# Shaping a minibinder against xanthine phosphoribosyltransferase

The target was xanthine phosphoribosyltransferase, a purine salvage enzyme, from Heliobacterium modesticaldum. The binding site combined hydrophobic side chains on strands with neighboring loops rich in polar and aromatic groups. The binder was a three-helix protein of 87 residues.

Target sequence: MQELKDRILAEGEVIGTHILKVDTFLNHQIDPAFILRMGKELADRFAGAGITRVLTVEASGIAVASAVALSLNVPVVFAKKKQASTQSDVYTSQIYSFTRQESVNITVSKKFLPADDVVLIVDDFLAHGEALKGLVDIVRQSGAGLAGAGIVIEKLFQRGGAALRAEGMRIETLAAIERMEPGKIVFA

Starting binder sequence: RTKEAKELYSELQDALDDLFIYIQELYDQEDDPDEPKIFTRKEKLEQVEFGDKAYKKVEALRNSNDLKAIQKALDEIEDYLYKIQNR

Folding the sequences together gives this model.
Amino acid sequence: MQELKDRILAEGEVIGTHILKVDTFLNHQIDPAFILRMGKELADRFAGAGITRVLTVEASGIAVASAVALSLNVPVVFAKKKQASTQSDVYTSQIYSFTRQESVNITVSKKFLPADDVVLIVDDFLAHGEALKGLVDIVRQSGAGLAGAGIVIEKLFQRGGAALRAEGMRIETLAAIERMEPGKIVFA
Amino acid sequence: RTKEAKELYSELQDALDDLFIYIQELYDQEDDPDEPKIFTRKEKLEQVEFGDKAYKKVEALRNSNDLKAIQKALDEIEDYLYKIQNR
Repeated sequence: MQELKDRILAEGEVIGTHILKVDTFLNHQIDPAFILRMGKELADRFAGAGITRVLTVEASGIAVASAVALSLNVPVVFAKKKQASTQSDVYTSQIYSFTRQESVNITVSKKFLPADDVVLIVDDFLAHGEALKGLVDIVRQSGAGLAGAGIVIEKLFQRGGAALRAEGMRIETLAAIERMEPGKIVFA
Repeated sequence: RTKEAKELYSELQDALDDLFIYIQELYDQEDDPDEPKIFTRKEKLEQVEFGDKAYKKVEALRNSNDLKAIQKALDEIEDYLYKIQNR
């Protein structure tokens, strides 16, 4: 999606060769009109896949996931970070936190992820794919179909997307970054 | 590449991934008032520099059979990550 690539070049902050901040339109300040255009683009790429529900994780992916779900005319559900691991009516997966040196739970109420759903996962970033793997695990536990993942920005050099595609997962990405450094971003 | 070189290189890639996940978490926490700020901005930039140099070394070893070079790179990354995690 060329409009996204142009905004990343104009407004993105690159730190070293691996960190990209897009706080001006995606990760802190939200540009609602642009989020809706990105959501429509991802939804159009999955047209005809029979998607019945969008799944994401809190907090940064919710805005984009809602825009995708609006274009598909389906509900969106988000995994909560933490808690209620004592409840028996949730699906749970774990994501390891390196700064906390412990596992963090992500949970989804079984009530909102029935086995007859066809799920599209949506998130803002894909780098190593830890959050995406956790959401895939939750869909597998539910017995729902998985149509794939829609991603706004993928860091190809961090290989999470490559690993999941090698397992047969469909991943659609609006901007795929091959490499970057301060003042220069190379898109796929 | 030998089976040993492939297996050790895979461990090297995993260690590099762990380091960059850690560094990314530090930057993600920068705007979170509930997370303690363990490192200054200058210290985080030093960690990014180490990661970038490590990434270049790992790329240079992708098709290598030099087990000593692969092991050395692995040890450097694991020692560094241990140090910054336990500061």

All structures and outcomes described here were predicted by computer, and none was tested experimentally.

In the starting model, the binder's first helix touched target H128 and the target's S97 to T99 loop on one side, and target I15, H18 and I19 on the other. The second helix met target I15 to H18, and the third reached target F98 and Q101.

## The polar loops and their partners

The first mutant changed E to Q at position 25, L to V at 26, V to F at 48 and D to L at 52. When it was modeled, the complex was greatly destabilized relative to the start. Binder E25 had hydrogen bonded to the target's S97 to T99 loop, and D52 to target T17 and H18, while L26 and V48 rested on target T99 and I15, respectively. No reliable binding arrangement remained. Losing two carboxylates was a plausible cause, but the four changes could not be separated.

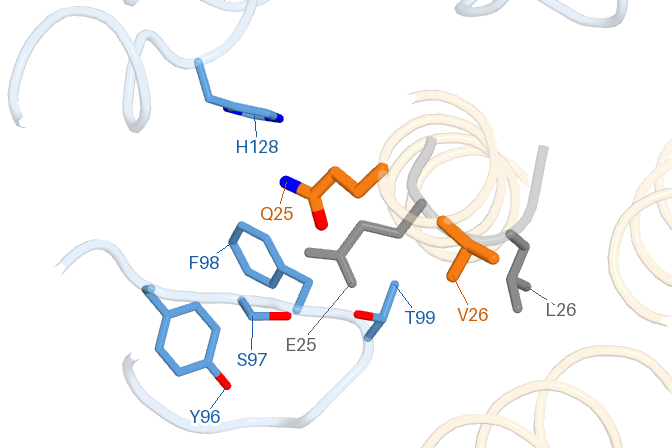
E to Q at position 25 and L to V at 26 near target S97, F98 and T99, with old side chains in gray, new ones in orange and target residues in blue. Only one of the repeated predictions is pictured each time, with dashes for its possible hydrogen bonds; the text follows the consensus of the predictions, so the two can differ.

The mutant with F to H at position 20, Q to E at 24, E to M at 25 and Q to H at 85 was predicted to bind less strongly than the start. Binder H20 still touched target H18, and E24 turned a hydrogen bond with target K155 into a salt bridge. However, M25 kept only packing against target T99, and H85 lacked the bond to the target F98 backbone. The lost hydrogen bonds may have outweighed the gains.

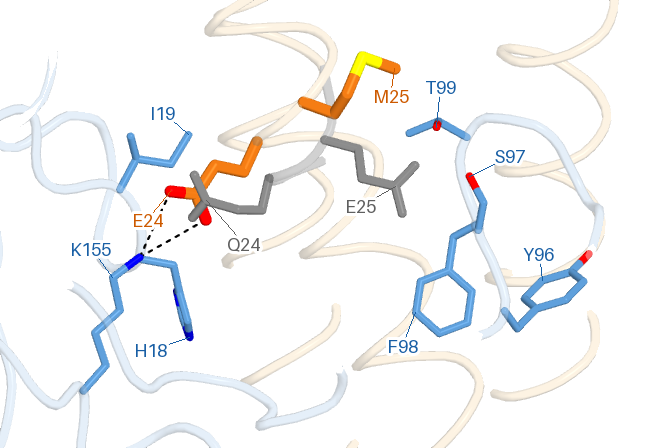
E to M at position 25 and Q to E at 24, with target I19, S97, F98, T99 and K155.

Predicted affinity was compromised by E to T at position 25 alone. Threonine touched target T99 but made none of the glutamate's hydrogen bonds, and binder Y22 lost its packing on target F98 and T99. A carboxylate can accept several bonds from hydroxyls and backbone amides, and the short, neutral threonine was probably a poor substitute.

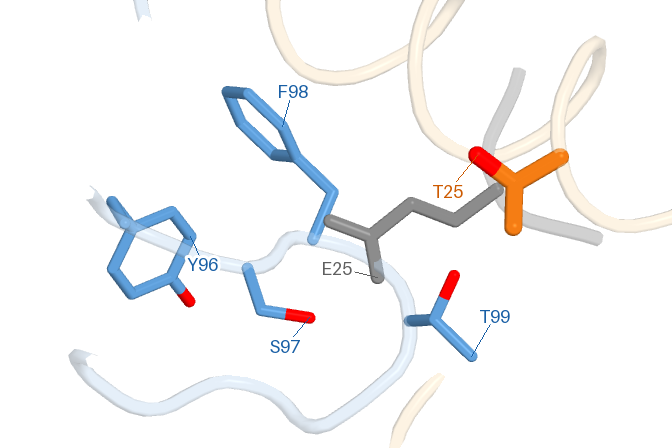
E to T at position 25, with target S97, F98 and T99.

With D to M at position 17, D to S at 31, L to D at 45 and D to W at 52, the modeled complex held together far less tightly than the start. Binder D17 had lain against target H128, D31 near the like charge of target D23, and L45 at the edge of target I15. The mutant could not be placed with confidence. Tryptophan may have been too bulky for the aspartate's place beside target G16 and T17, although it was not tested alone.

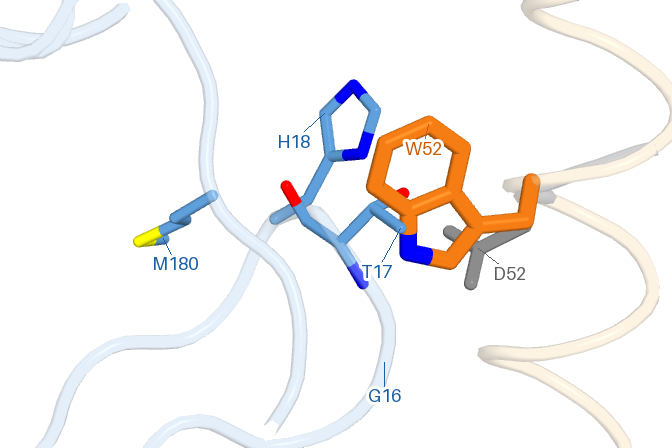
D to W at position 52, laid onto the earlier design's pose, with target G16, T17 and H18.

When I to Y at position 21 and Q to R at 85 were modeled together, the complex was strongly destabilized. Tyrosine retained the isoleucine's contacts with target F98 and H128 and also reached target E130, while arginine lost the bond to the target F98 backbone. Binder D17 parted from target H128, and E25 lost its bond to target S97. The larger ring might have crowded its neighbors, but either change could have been responsible.

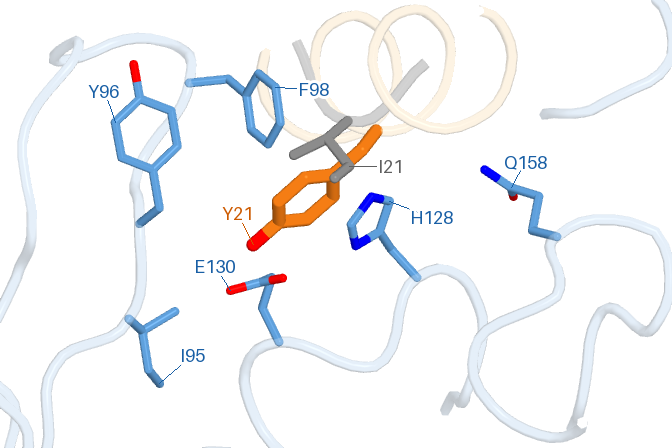
I to Y at position 21, with target F98, H128 and E130.

The mutant with Y to F at position 22 was predicted to bind more strongly than the start, and it became the best design so far. Both rings lay against target F98 and T99, and no new contact explained the gain. Perhaps the tyrosine hydroxyl had been partly shielded from water without a compensating hydrogen bond. F22 was carried forward.

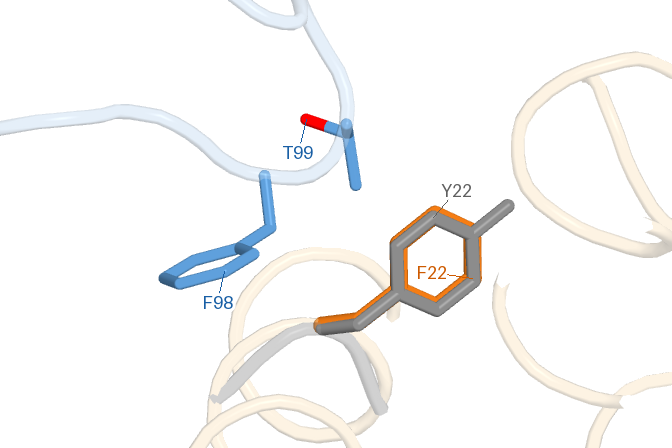
Y to F at position 22, with target F98 and T99.

## Around target I15 to I19 and the rim of the site

Computed affinity fell sharply with D to H at position 52 and Y to Q at 55. Histidine touched target T17 but lost the aspartate's hydrogen bonds to its side chain and backbone. Glutamine bonded to target T17 but gave up the tyrosine's packing on target H18. The new bond apparently could not replace what the second helix had lost.

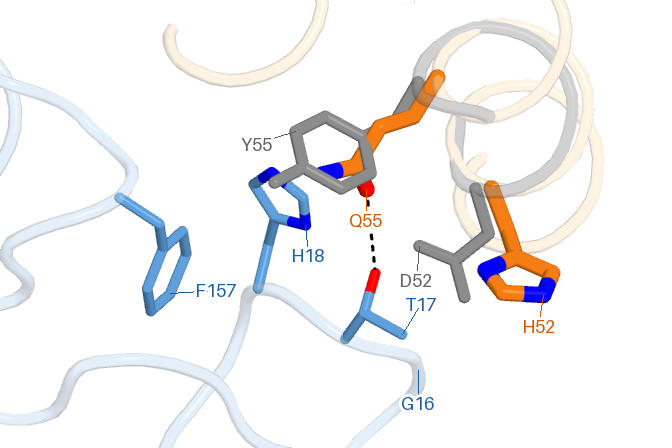
D to H at position 52 and Y to Q at 55, with target G16, T17 and H18.

The complex carrying D to P at position 17, I to L at 21, D to S at 52 and Q to R at 85 was predicted to be much looser than that of the best design so far. No dependable placement emerged. Proline removed the charge that had paired with target R159 and may have distorted the first helix, while serine may have gripped target T17 poorly. The effects of all four changes remained entangled.

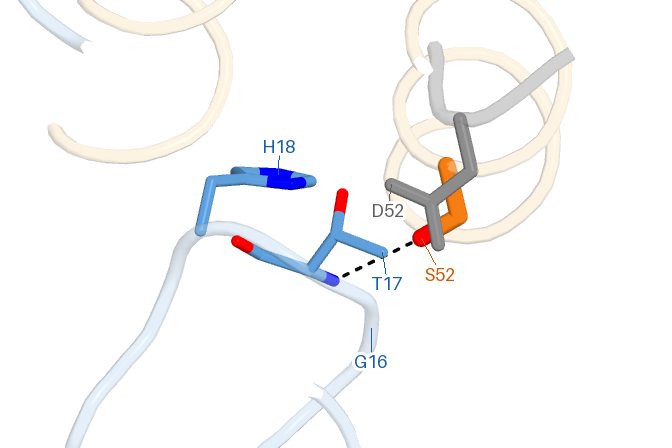
D to S at position 52, with target G16, T17 and H18.

Modeling F to M at position 20 gave a less stable complex. Methionine still touched target H18, and binder D52 gained a bond to that histidine, but binder I23 lost contact with target I19. A flat, rigid ring probably supported this patch better than a flexible chain.

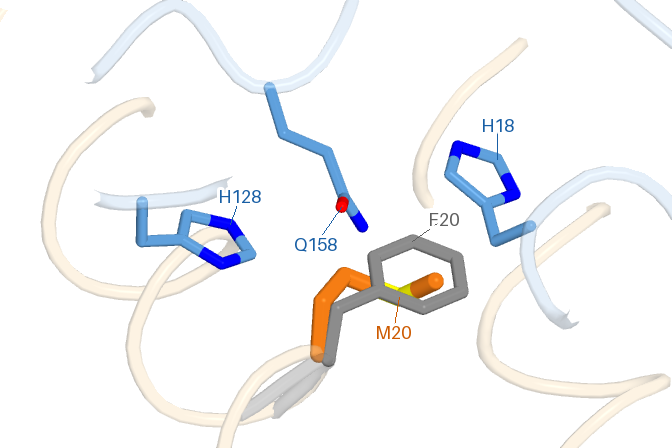
F to M at position 20, with target H18, H128 and Q158.

The mutant with Y to R at position 27 and E to R at 35 was expected to bind less strongly. Binder R27 still lay on target I15 and I19, but the salt bridge from loop residue 35 to target R100 disappeared, and binder I23 and Q24 stopped packing on target I19. Either the charge reversal or a charged group beside hydrophobic isoleucines could have accounted for the loss.

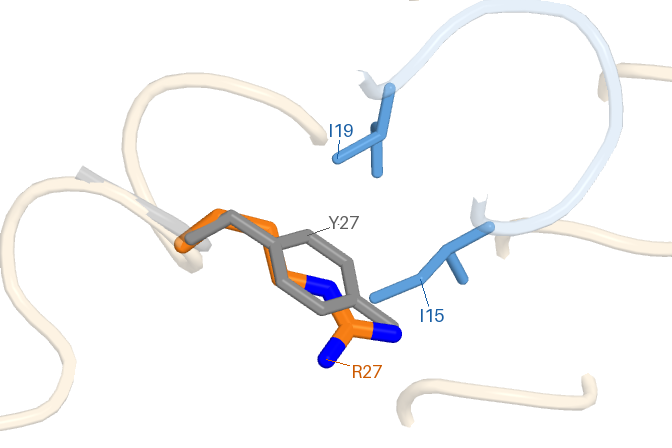
Y to R at position 27, with target I15 and I19.

Predicted affinity was severely compromised by E to R at position 25, V to K at 48, Q to L at 85 and N to Y at 86. The model gave no trustworthy interface. Positive charges replaced both the acid that had bonded to the target's S97 to T99 loop and the valine beside target I15, and either was a plausible mismatch. Leucine also lacked the glutamine's bonding amide, whereas binder N86 had only grazed target Q101.

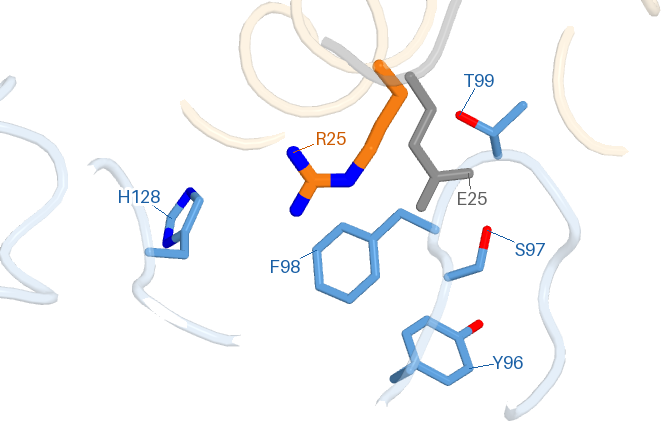
E to R at position 25, with target S97, F98 and T99.

With L to Y at position 45 and Q to F at 85, the modeled complex was less tight than that of the best design so far. Position 45 remained at the fringe of target I15. Binder F85 packed against target F98 and Q101 but could not bond to the target backbone, suggesting that the added packing did not repay the lost polar contact.

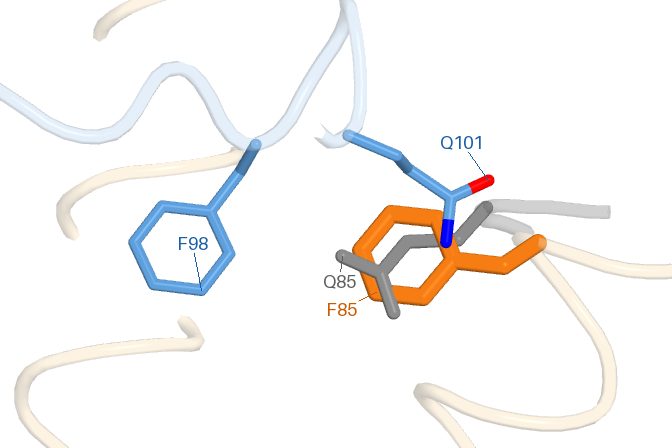
Q to F at position 85, with target F98 and Q101.

## The first helix beside target H128, Q158 and R159

When S to I at position 10 and I to D at 21 were modeled, the complex was stabilized, and both changes were carried forward in the new best design so far. Binder I10 brushed target R159, where serine had made no lasting contact. D21 traded packing on target F98 and H128 for a hydrogen bond to target Q158. Binder D14 took over the salt bridge to target R159 from D17, which now bonded to that arginine's backbone. This polar network may have outweighed the loss of binder E25's contact with target S97, though neither change was isolated.

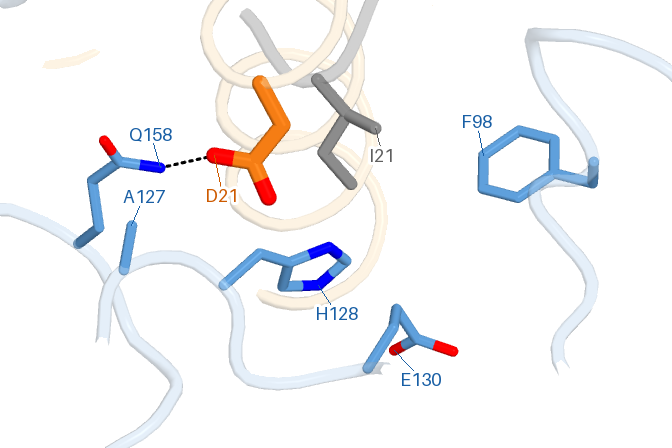
I to D at position 21, with target F98, H128 and Q158.

On this new background, the mutant with F to M at position 20 was predicted to bind far less strongly. Methionine reached target F157 and Q158 as well as H18, while binder Y55 shifted from target H18 to F157. Extra contacts thus brought no benefit, possibly because the aromatic packing around target H18 had been dismantled.

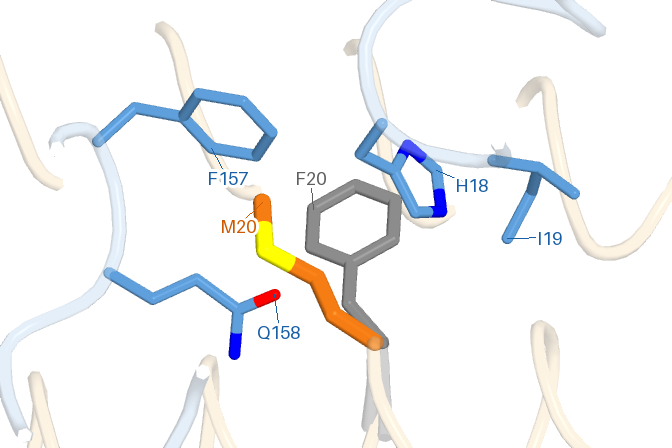
F to M at position 20, with target H18, F157 and Q158.

Computed affinity was reduced, relative to the best design so far, by F to M at position 20 combined with E to K at 46. Methionine made the same contacts as in the previous mutant, but binder Y55 reached target F157 without leaving H18, which might explain the milder loss. Position 46 had no steady contact in either form, so its role was unclear.

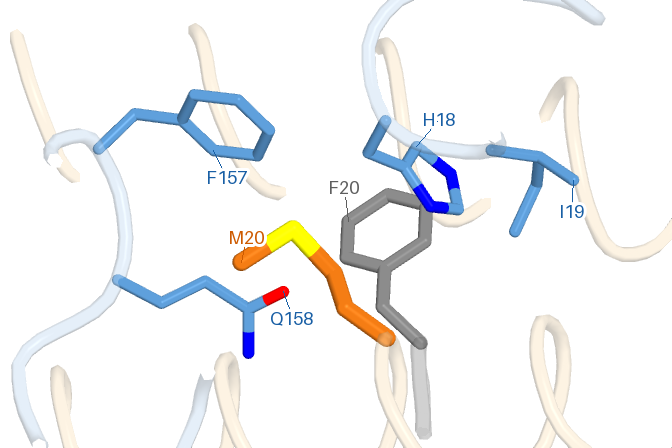
F to M at position 20, with target H18, I19, F157 and Q158.

The complex with D to N at position 18 and D to Y at 28 was predicted to be far less tight. Binder N18 kept the hydrogen bond to target H128 and added packing on target F98. Y28 packed against and bonded to target N27, which the aspartate had scarcely reached. These contacts did not explain the result, although removing two negative charges near a site bearing lysines and arginines may have contributed.

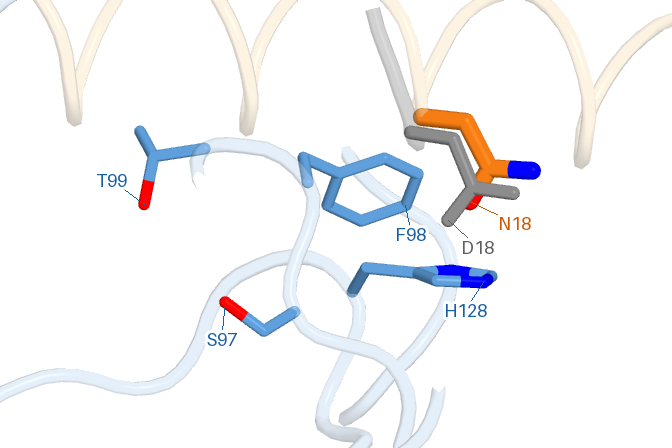
D to N at position 18, with target F98 and H128.

Modeling A to W at position 15 with D to A at 17 destabilized the complex. Tryptophan added a contact with target F98. Alanine stayed against target H128 and Q158 and bonded to the latter through its own backbone, but the aspartate's bond to the target R159 backbone was gone. That bond or the accompanying charge may have mattered more than the new packing.

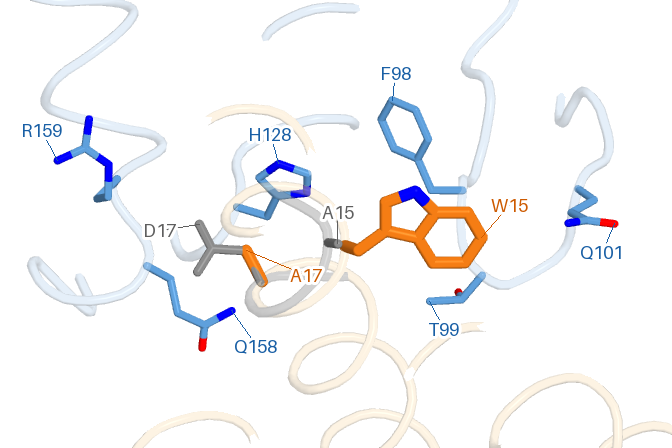
D to A at position 17 and A to W at 15, with target F98, H128, Q158 and R159.

## The strand surface at target I15, I19 and K21

The mutant with Y to F at position 27, I to T at 38, E to L at 59 and K to E at 68 was predicted to bind more strongly, and all four changes were kept. Binder F27 preserved the packing on target I15 and I19 and added target K21, also bonding to it through the binder backbone. The other three positions made no steady target contact before or after. A less polar ring plausibly suited this surface, but indirect effects of the other changes could not be excluded.

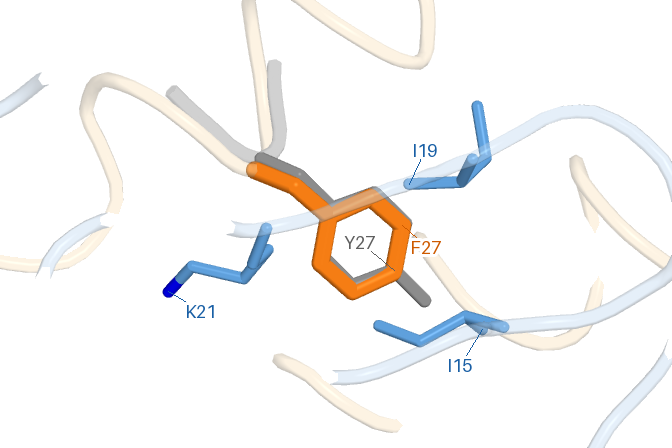
Y to F at position 27, with target I15, I19 and K21.

## The interface as a whole

This last mutant was the best design overall, with a confidently modeled interface and predicted binding far better than that of the start.

Final binder sequence: RTKEAKELYIELQDALDDLFDFIQELFDQEDDPDEPKTFTRKEKLEQVEFGDKAYKKVLALRNSNDLEAIQKALDEIEDYLYKIQNR

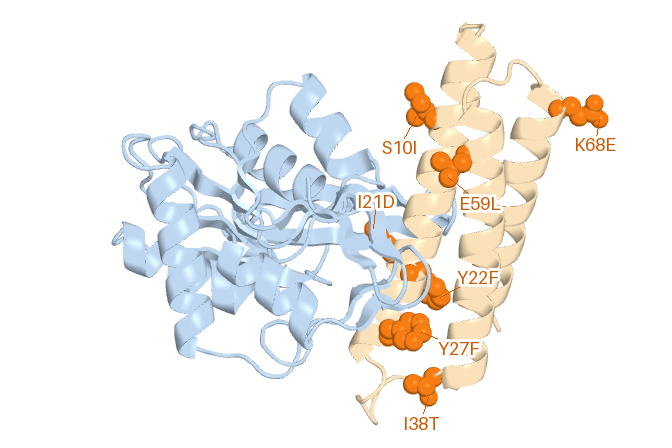
The final complex, with the target in pale blue, the binder in pale orange and side chains that differ from the start as orange spheres.

The predictions favored a first helix with an acidic stretch followed by hydrophobic packing. Binder D14, D17 and D21 engaged target Q158 and R159, with I10 alongside. F20 covered target H18, F22 rested on target R100, and I23, Q24 and F27 met target I19, with Q24 also bonding to target K155. Phenylalanine was preferred to tyrosine at position 22, and possibly at 27. On the second helix, the favored residues were a small hydrophobic V48 against target I15, D52 bonding to target T17, and an aromatic Y55 against target H18.

The predictions disfavored methionine at position 20 and threonine at 25, where glutamate mattered in the early models although it was no longer among the final contacts. Every mutant that replaced D17, D52 or Q85 also fared worse, always in company with other changes, as did the one lacking D18 and D28. Overall, the models favored keeping acids beside the target's polar loops and rings against its histidine and isoleucine patch, and avoiding bulk or positive charge added at the expense of hydrogen bonds and salt bridges.